Editing a minibinder against TnpB

The target is the IS66 family insertion sequence element accessory protein TnpB.

Target sequence: MIGFNSQQKYYLHVEPVDMRKGLHSLCGVVRNELESEPTDGNVYIFFSRSYQTVKMLVWDKDGFVVYGKWLARGRFEKITSAIAEKKYELTYHYLIMLLSGVSLIGVKQRPRYKLN

Starting binder sequence: NKLSEEEKVELALEDALEYIEEFGVDKVSEAYAYFLLEKYFPNSDEYTMLLVQTIHKFNPKTGEITILEVSVKLIKANQ

Backbone model:
Amino acid sequence: MIGFNSQQKYYLHVEPVDMRKGLHSLCGVVRNELESEPTDGNVYIFFSRSYQTVKMLVWDKDGFVVYGKWLARGRFEKITSAIAEKKYELTYHYLIMLLSGVSLIGVKQRPRYKLN
Amino acid sequence: NKLSEEEKVELALEDALEYIEEFGVDKVSEAYAYFLLEKYFPNSDEYTMLLVQTIHKFNPKTGEITILEVSVKLIKANQ
Repeated sequence: MIGFNSQQKYYLHVEPVDMRKGLHSLCGVVRNELESEPTDGNVYIFFSRSYQTVKMLVWDKDGFVVYGKWLARGRFEKITSAIAEKKYELTYHYLIMLLSGVSLIGVKQRPRYKLN
Repeated sequence: NKLSEEEKVELALEDALEYIEEFGVDKVSEAYAYFLLEKYFPNSDEYTMLLVQTIHKFNPKTGEITILEVSVKLIKANQ
């Protein structure tokens, strides 16, 4: 099952990250900067410096599920400019906003896309 | 210019999937998104968005990555 439900906590990494970071690096950020276990079943959310890109990371049973969304123009609303802490719990309202606009062109798993 | 709007969307999405296949989904950057959209929609409005969604499993004990689903879409951002 994909890891979104009403019982999970949604934690924002307050400082923007370089979106070129891979999954291993993001797990390191959760452990080292948020002092949290990336496998604890909570959703960890990362924005780019421009707030045009978001990634969401969640452990689901035996692996990590990674969601990515970004805007070629425009930006997500910044909510964290005054927060001194590294980890901030988001409201469900903000999560719904992040998930809006998803539909449509689905691509199934393909052998060519199973790269290392 | 001879391509329909739908054909441009399909080519852009194919390019994005080929990029993901070659470099990985976590290499889809803001710079790549701007480059892709400029290639196919050089006069695009400010609300065009490239959405990438993935479902994949990473086993931290083995380091194995299995891509379960990848989808891409061109949409306008909410106003």

Every structure and binding outcome here is computed rather than measured.

1. Would Val28Ile/His56Tyr, in a binder loop and first strand respectively, be preferred over the starting sequence, which has no reliable pose to show contacts? Prediction: yes, it binds better. Ile28 rests on target Trp70, while Tyr56 meets target Leu23, Phe64 and Val66 and pairs backbones with Phe64. Both plausibly bury hydrophobic surface, though neither is tested alone. This becomes the parent sequence.

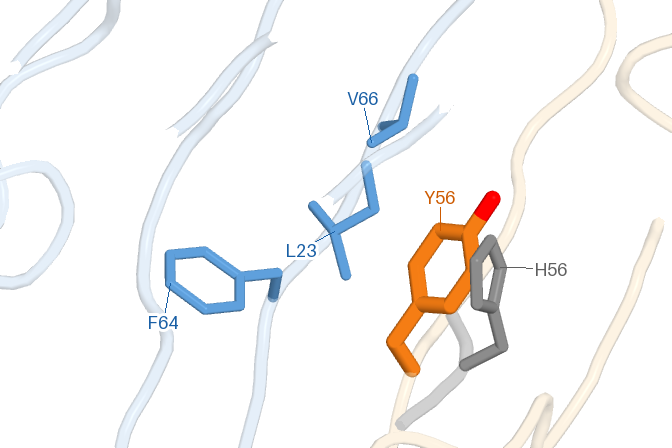
His56Tyr by target Leu23, Phe64 and Val66, with old side chains gray, new ones orange and target residues blue. These views use one predicted model apiece and draw its polar contacts as dashes; some don't hold up in repeat predictions, and the text doesn't count them.

2. Binder Leu37, in the second helix, contacts target Ala72; loop residue Tyr47 has no steady partner. True or false: Leu37Ala/Tyr47Trp strengthens binding. Prediction: false; binding is essentially unchanged. Both new residues graze target Arg73, and Ala37 only brushes Ala72, suggesting peripheral positions.

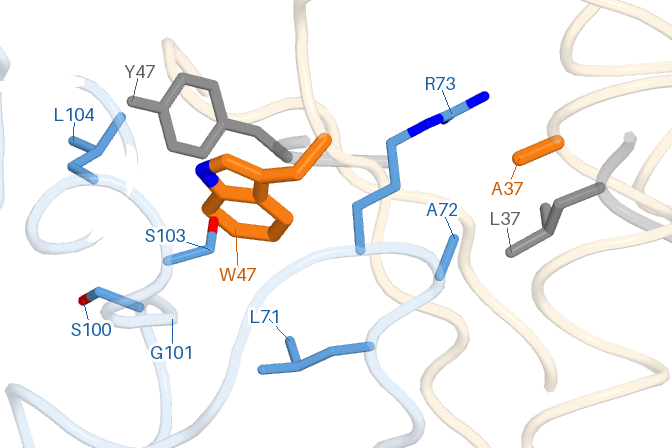
Leu37Ala/Tyr47Trp near target Leu71, Ala72 and Arg73.

3. Binder Ala33, in that helix, lies against target Trp70, and loop residue Ala77 skims target Gly101. What is the net effect of Ala33Val/Ala77Leu? Prediction: a net gain. Val33 stays on Trp70 and Leu77 reaches target Ser100 and Val102, so added nonpolar bulk probably helps. Binder Tyr47 also meets target Arg73, and binder Lys57 forms a salt bridge with target Asp62. Both edits are kept.

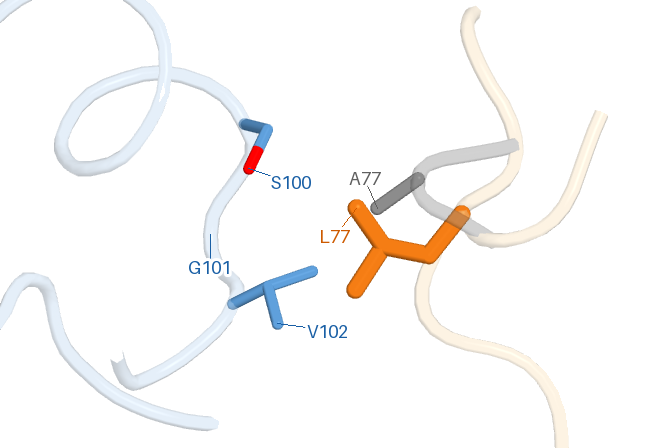
Ala77Leu beside target Ser100, Gly101 and Val102.

4. Binder Glu30, also helical, hydrogen-bonds to target Ser48, Ser50 and Thr53 and touches Gln52; binder Leu37 contacts target Ala72. Would Glu30Asp/Leu37Phe bind better or worse? Prediction: about the same. The shorter acid retains the Ser50 and Thr53 bonds and Phe37 still meets Ala72, apparently preserving enough.

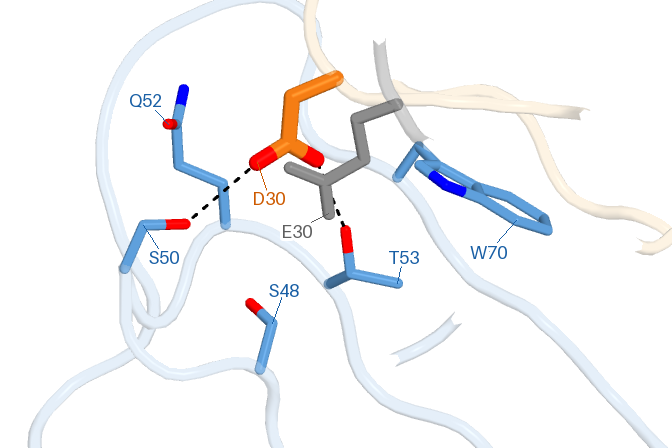
Glu30Asp among target Ser48, Ser50, Gln52 and Thr53.

5. Binder Ile65, in the second strand, touches target Leu23, and binder Leu77 touches target Ser100 and Val102. Would Ile65Val/Leu77Val hold the target more firmly? Prediction: no, about as firmly as before. Val65 still reaches Leu23 and Val77 settles on target Gly101, so slightly smaller hydrophobic groups seem adequate.

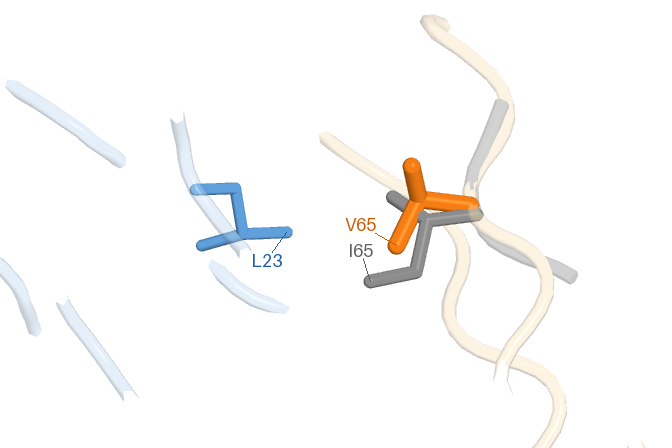
Ile65Val beside target Leu23.

6. Binder Val52, in the first strand, pairs backbones with target Gly68 and leans on Trp70. Does Val52Ile impair binding? Prediction: yes, binding is impaired. Both contacts survive and so do not explain the loss; perhaps the extra carbon crowds a snug site.

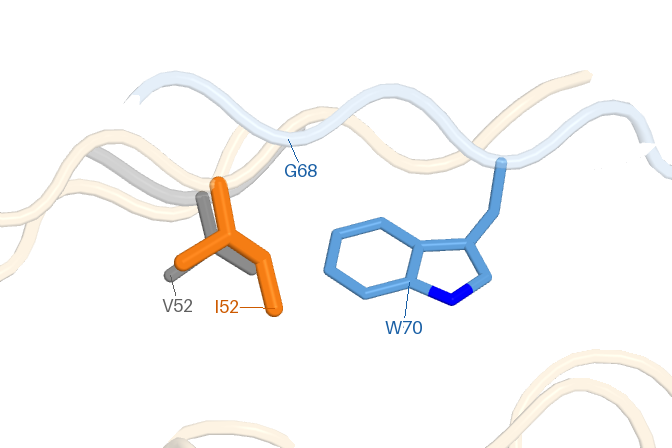
Val52Ile with target Gly68 and Trp70.

7. Binder Ile75, in the second strand, just brushes target Lys69. Would Ile75Val be preferred over the parent sequence? Prediction: no; neither binds better. Val75 rests on target Val102 instead, seemingly an inconsequential exchange.

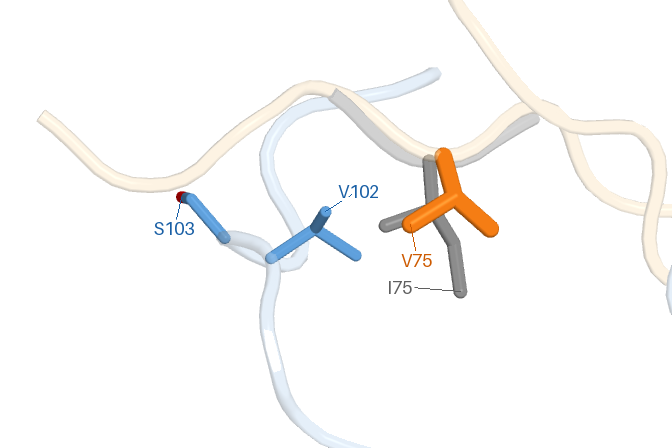
Ile75Val near target Val102 and Ser103.

8. Binder Tyr56 covers target Leu23, Phe64 and Val66, and binder Leu77 meets target Ser100 and Val102. True or false: Tyr56His/Leu77Ala strengthens binding. Prediction: false; binding gets weaker. His56 keeps the same partners with a smaller, more polar ring, while Ala77 has no lasting contact. Either could reduce hydrophobic burial.

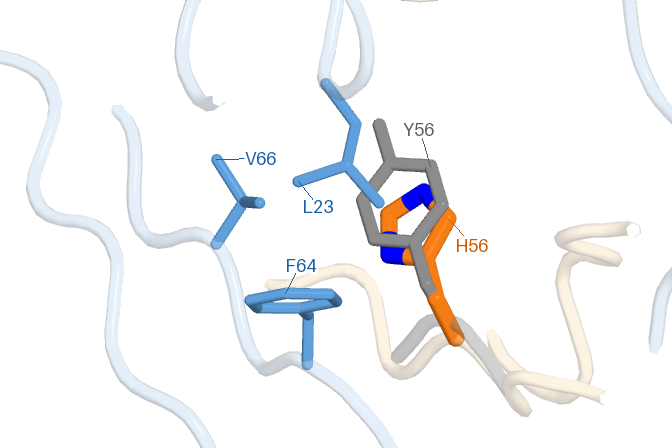
Tyr56His against target Leu23, Phe64 and Val66.

9. Binder Glu30 hydrogen-bonds to target Ser48, Ser50 and Thr53. What is the net effect of Glu30Lys? Prediction: a large net loss. Lys30 bonds only to target Gln52, the pose shifts, and binder Leu37 and Tyr47 lose their packing on target Ala72 and Arg73. A long, positive side chain may fit poorly in this parent sequence.

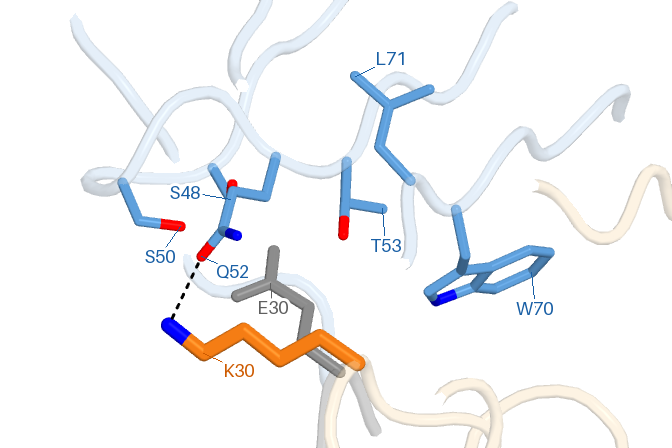
Glu30Lys near target Ser48, Ser50, Gln52 and Thr53.

10. Binder Leu51, in the first strand, presses on target Lys69. Would Leu51Ala bind better or worse? Prediction: better. Ala51 only grazes target Gly68 and Lys69, and binder Lys57 loses its salt bridge. The contacts do not explain the gain, though less bulk might let the paired strands settle. Ala51 joins the parent sequence.

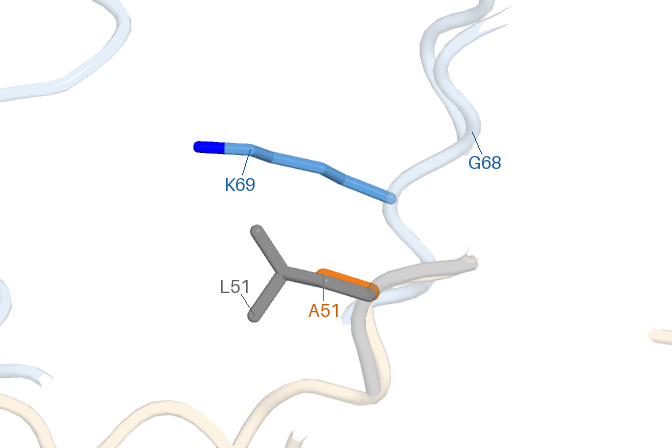
Leu51Ala beside target Gly68 and Lys69.

11. In a binder loop, Asp26 lightly touches target Met19 through Gly22 and Lys55, while Ser29 skims target Trp70. Would Asp26Met/Ser29Ile hold the target more firmly? Prediction: no, far less firmly. No reliable pose remains. Two hydrophobic replacements may distort the loop or forfeit a useful negative charge near basic target residues.

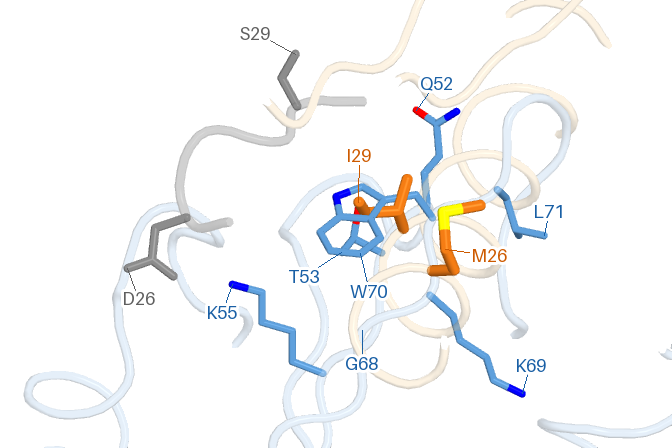
Asp26Met/Ser29Ile near target Lys55, Lys69 and Trp70.

12. Binder Lys73, in the second strand, makes slight contact with target Leu104. Does Lys73Gly impair binding? Prediction: yes, binding is impaired. Gly73 grazes target Leu104, Gly106 and Val107, and binder Leu68 gains a backbone bond to target Arg112. These contacts leave the loss unexplained, but glycine often destabilizes strands.

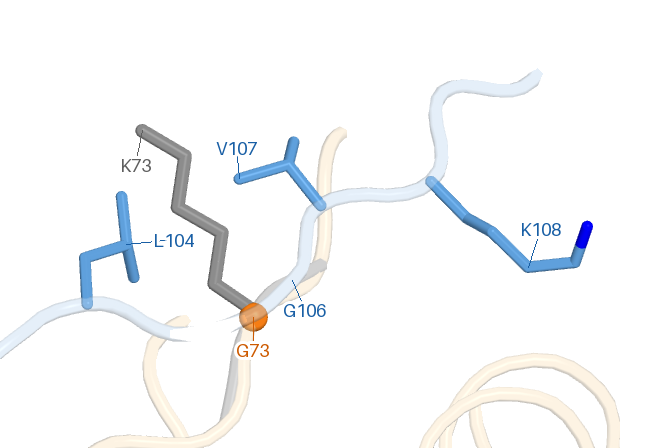
Lys73Gly near target Leu104, Gly106 and Val107.

13. In the binder's first strand, Leu50 pairs backbones with target Trp70, and Lys57 brushes target Asp62 and Gly63. Would Leu50Tyr/Lys57Pro be preferred? Prediction: no, the parent sequence binds far better. The mutant has no dependable pose. Proline, lacking a backbone NH, may disrupt the strand, although its effect is not isolated.

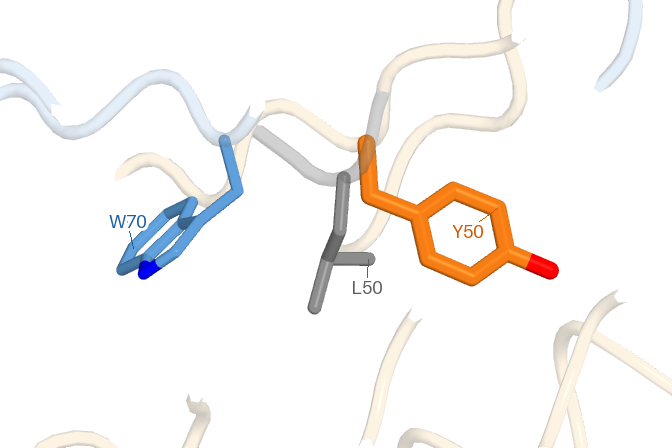
Leu50Tyr beside target Trp70.

14. Binder Tyr56 lies on target Leu23, Phe64 and Val66, and binder Lys73 grazes target Leu104. True or false: Tyr56His/Lys73Glu strengthens binding. Prediction: false; binding gets weaker. The pose shifts, His56 loses Val66, and Glu73 just reaches target Met1. Histidine is again suspect, but replacing Lys73 alone was also costly in mutant 12.

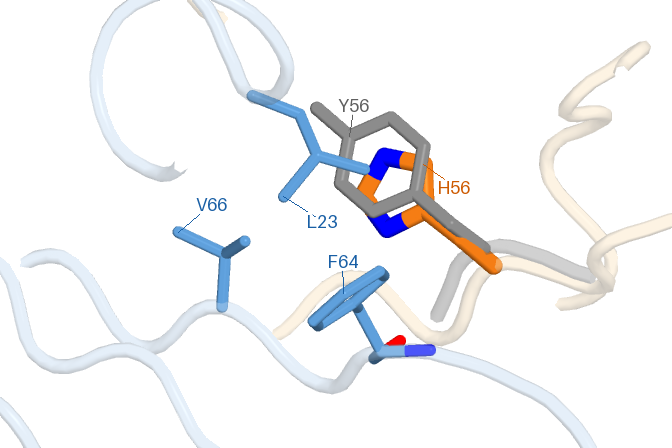
Tyr56His with target Leu23, Phe64 and Val66.

15. Binder Glu30 bonds to target Ser48, Ser50 and Thr53, while binder Gln53, in the first strand, contacts target Val65 and Tyr67. What is the net effect of Glu30Lys/Gln53Arg? Prediction: no net effect. Lys30 again bonds to target Gln52, and Arg53 keeps both neighbors. Arg53, or the Ala51 acquired since mutant 9, may offset the lysine's earlier cost.

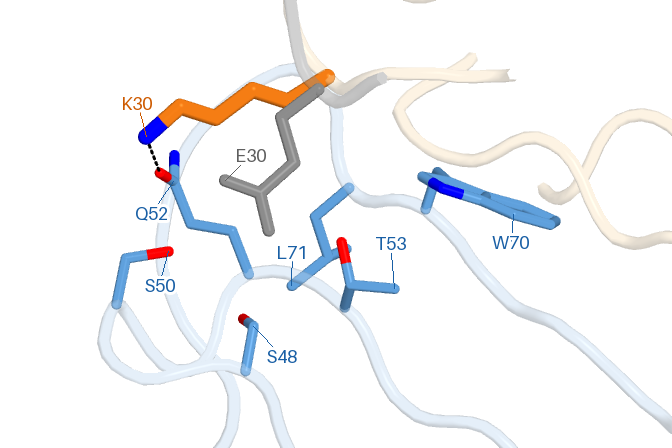
Glu30Lys by target Ser48, Ser50, Gln52 and Thr53.

16. Binder Glu30 has those same hydrogen bonds; binder Phe58, in the first strand, touches target Trp59 and pairs backbones with Asp62. Would Glu30Gln/Phe58Val bind better or worse? Prediction: better. In a shifted pose, Gln30 bonds to target Gln52 and the backbones of Leu71 and Gly74, and lies against Leu71, Ala72 and Arg73. Val58 retains its contacts and adds target Phe64. Glutamine's amide can donate bonds to backbone carbonyls, unlike charged glutamate, but either edit could drive the gain. Both are carried forward.

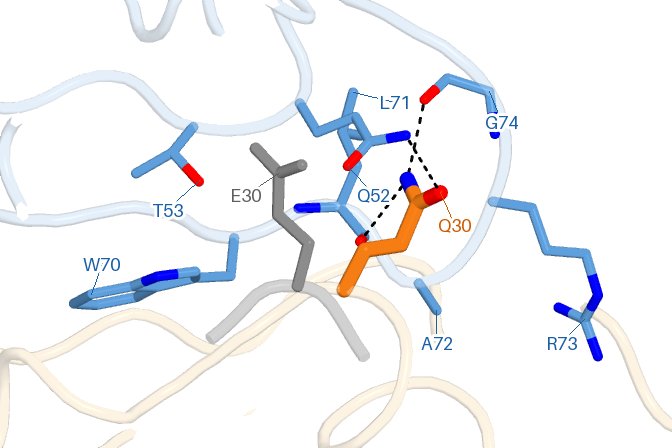
Glu30Gln among target Gln52, Leu71, Ala72, Arg73 and Gly74.

17. Binder Ser44, in a loop, skims target Arg73, and binder Leu50 pairs with target Trp70. Would Ser44Lys/Leu50Tyr hold the target more firmly? Prediction: no, about as firmly as before. Lys44 still only skims Arg73. As the pose shifts, Tyr50 pairs with target Ala72 and bonds to Arg73, perhaps balancing binder Asp26's lost contacts with target Arg20 and Lys55. Its tolerance here adds suspicion to the proline in mutant 13.

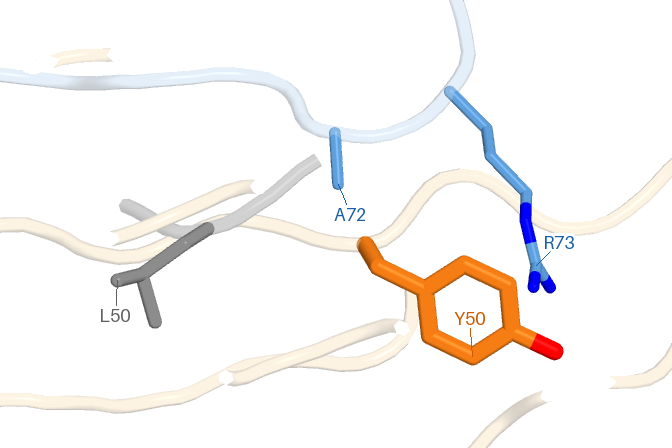
Leu50Tyr beside target Ala72 and Arg73.

18. In the binder's second helix, Gln30 bonds to target Gln52, Leu71 and Gly74, and Tyr34 rests on target Arg73. Does Gln30Glu/Tyr34Lys impair binding? Prediction: yes, binding is impaired. The pose moves, Glu30 returns to target Ser48, Ser50 and Thr53, and Lys34 merely brushes target Ala72. Losing the amide's bonds, the aromatic packing or both is the likely cause.

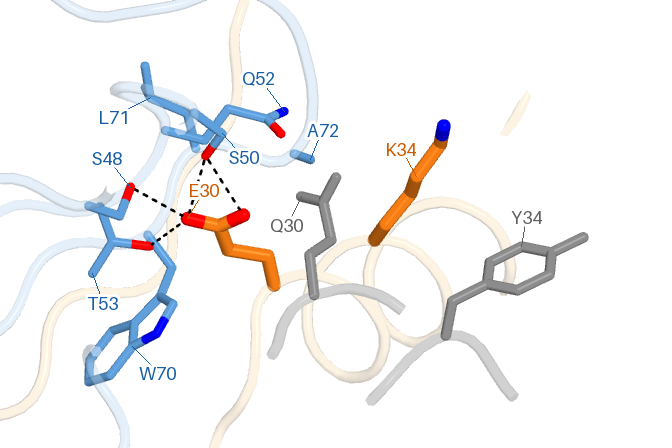
Gln30Glu/Tyr34Lys near target Ser48, Ser50, Thr53 and Ala72.

The best design is mutant 16, with a confidently modelled interface and far better predicted binding than the start. It carries Val28Ile/Glu30Gln/Ala33Val/Leu51Ala/His56Tyr/Phe58Val/Ala77Leu.

Final sequence: NKLSEEEKVELALEDALEYIEEFGVDKISQAYVYFLLEKYFPNSDEYTMLAVQTIYKVNPKTGEITILEVSVKLIKLNQ

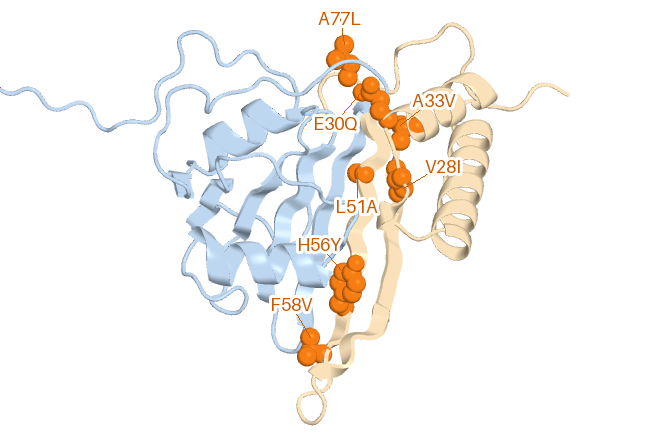
The final complex, with the target pale blue, the binder pale orange and side chains that differ from the start as orange spheres.

The predictions favor a binder strand spanning positions 48 to 58 that pairs backbones with target Ala72, Trp70, Gly68, Val66, Phe64 and Asp62. Around target Trp70 they favor aliphatic side chains: binder Val25, Ile28, Val33 and Val52. The target's hydrophobic Leu23, Phe64 and Val66 patch suits binder Tyr56, flanked by Val58 and Ile65, while position 51 does better small. At the edges, the favored design places a neutral amide at binder 30, an aromatic ring at 34 against target Arg73, and an acid at 26 beside target Lys55.

The predictions disfavor isoleucine at binder 52, glycine at 73 and, depending on context, lysine at 30. With less certainty, since these came in paired edits, they also argue against proline at 57, histidine at 56 and hydrophobic replacements at 26 and 29.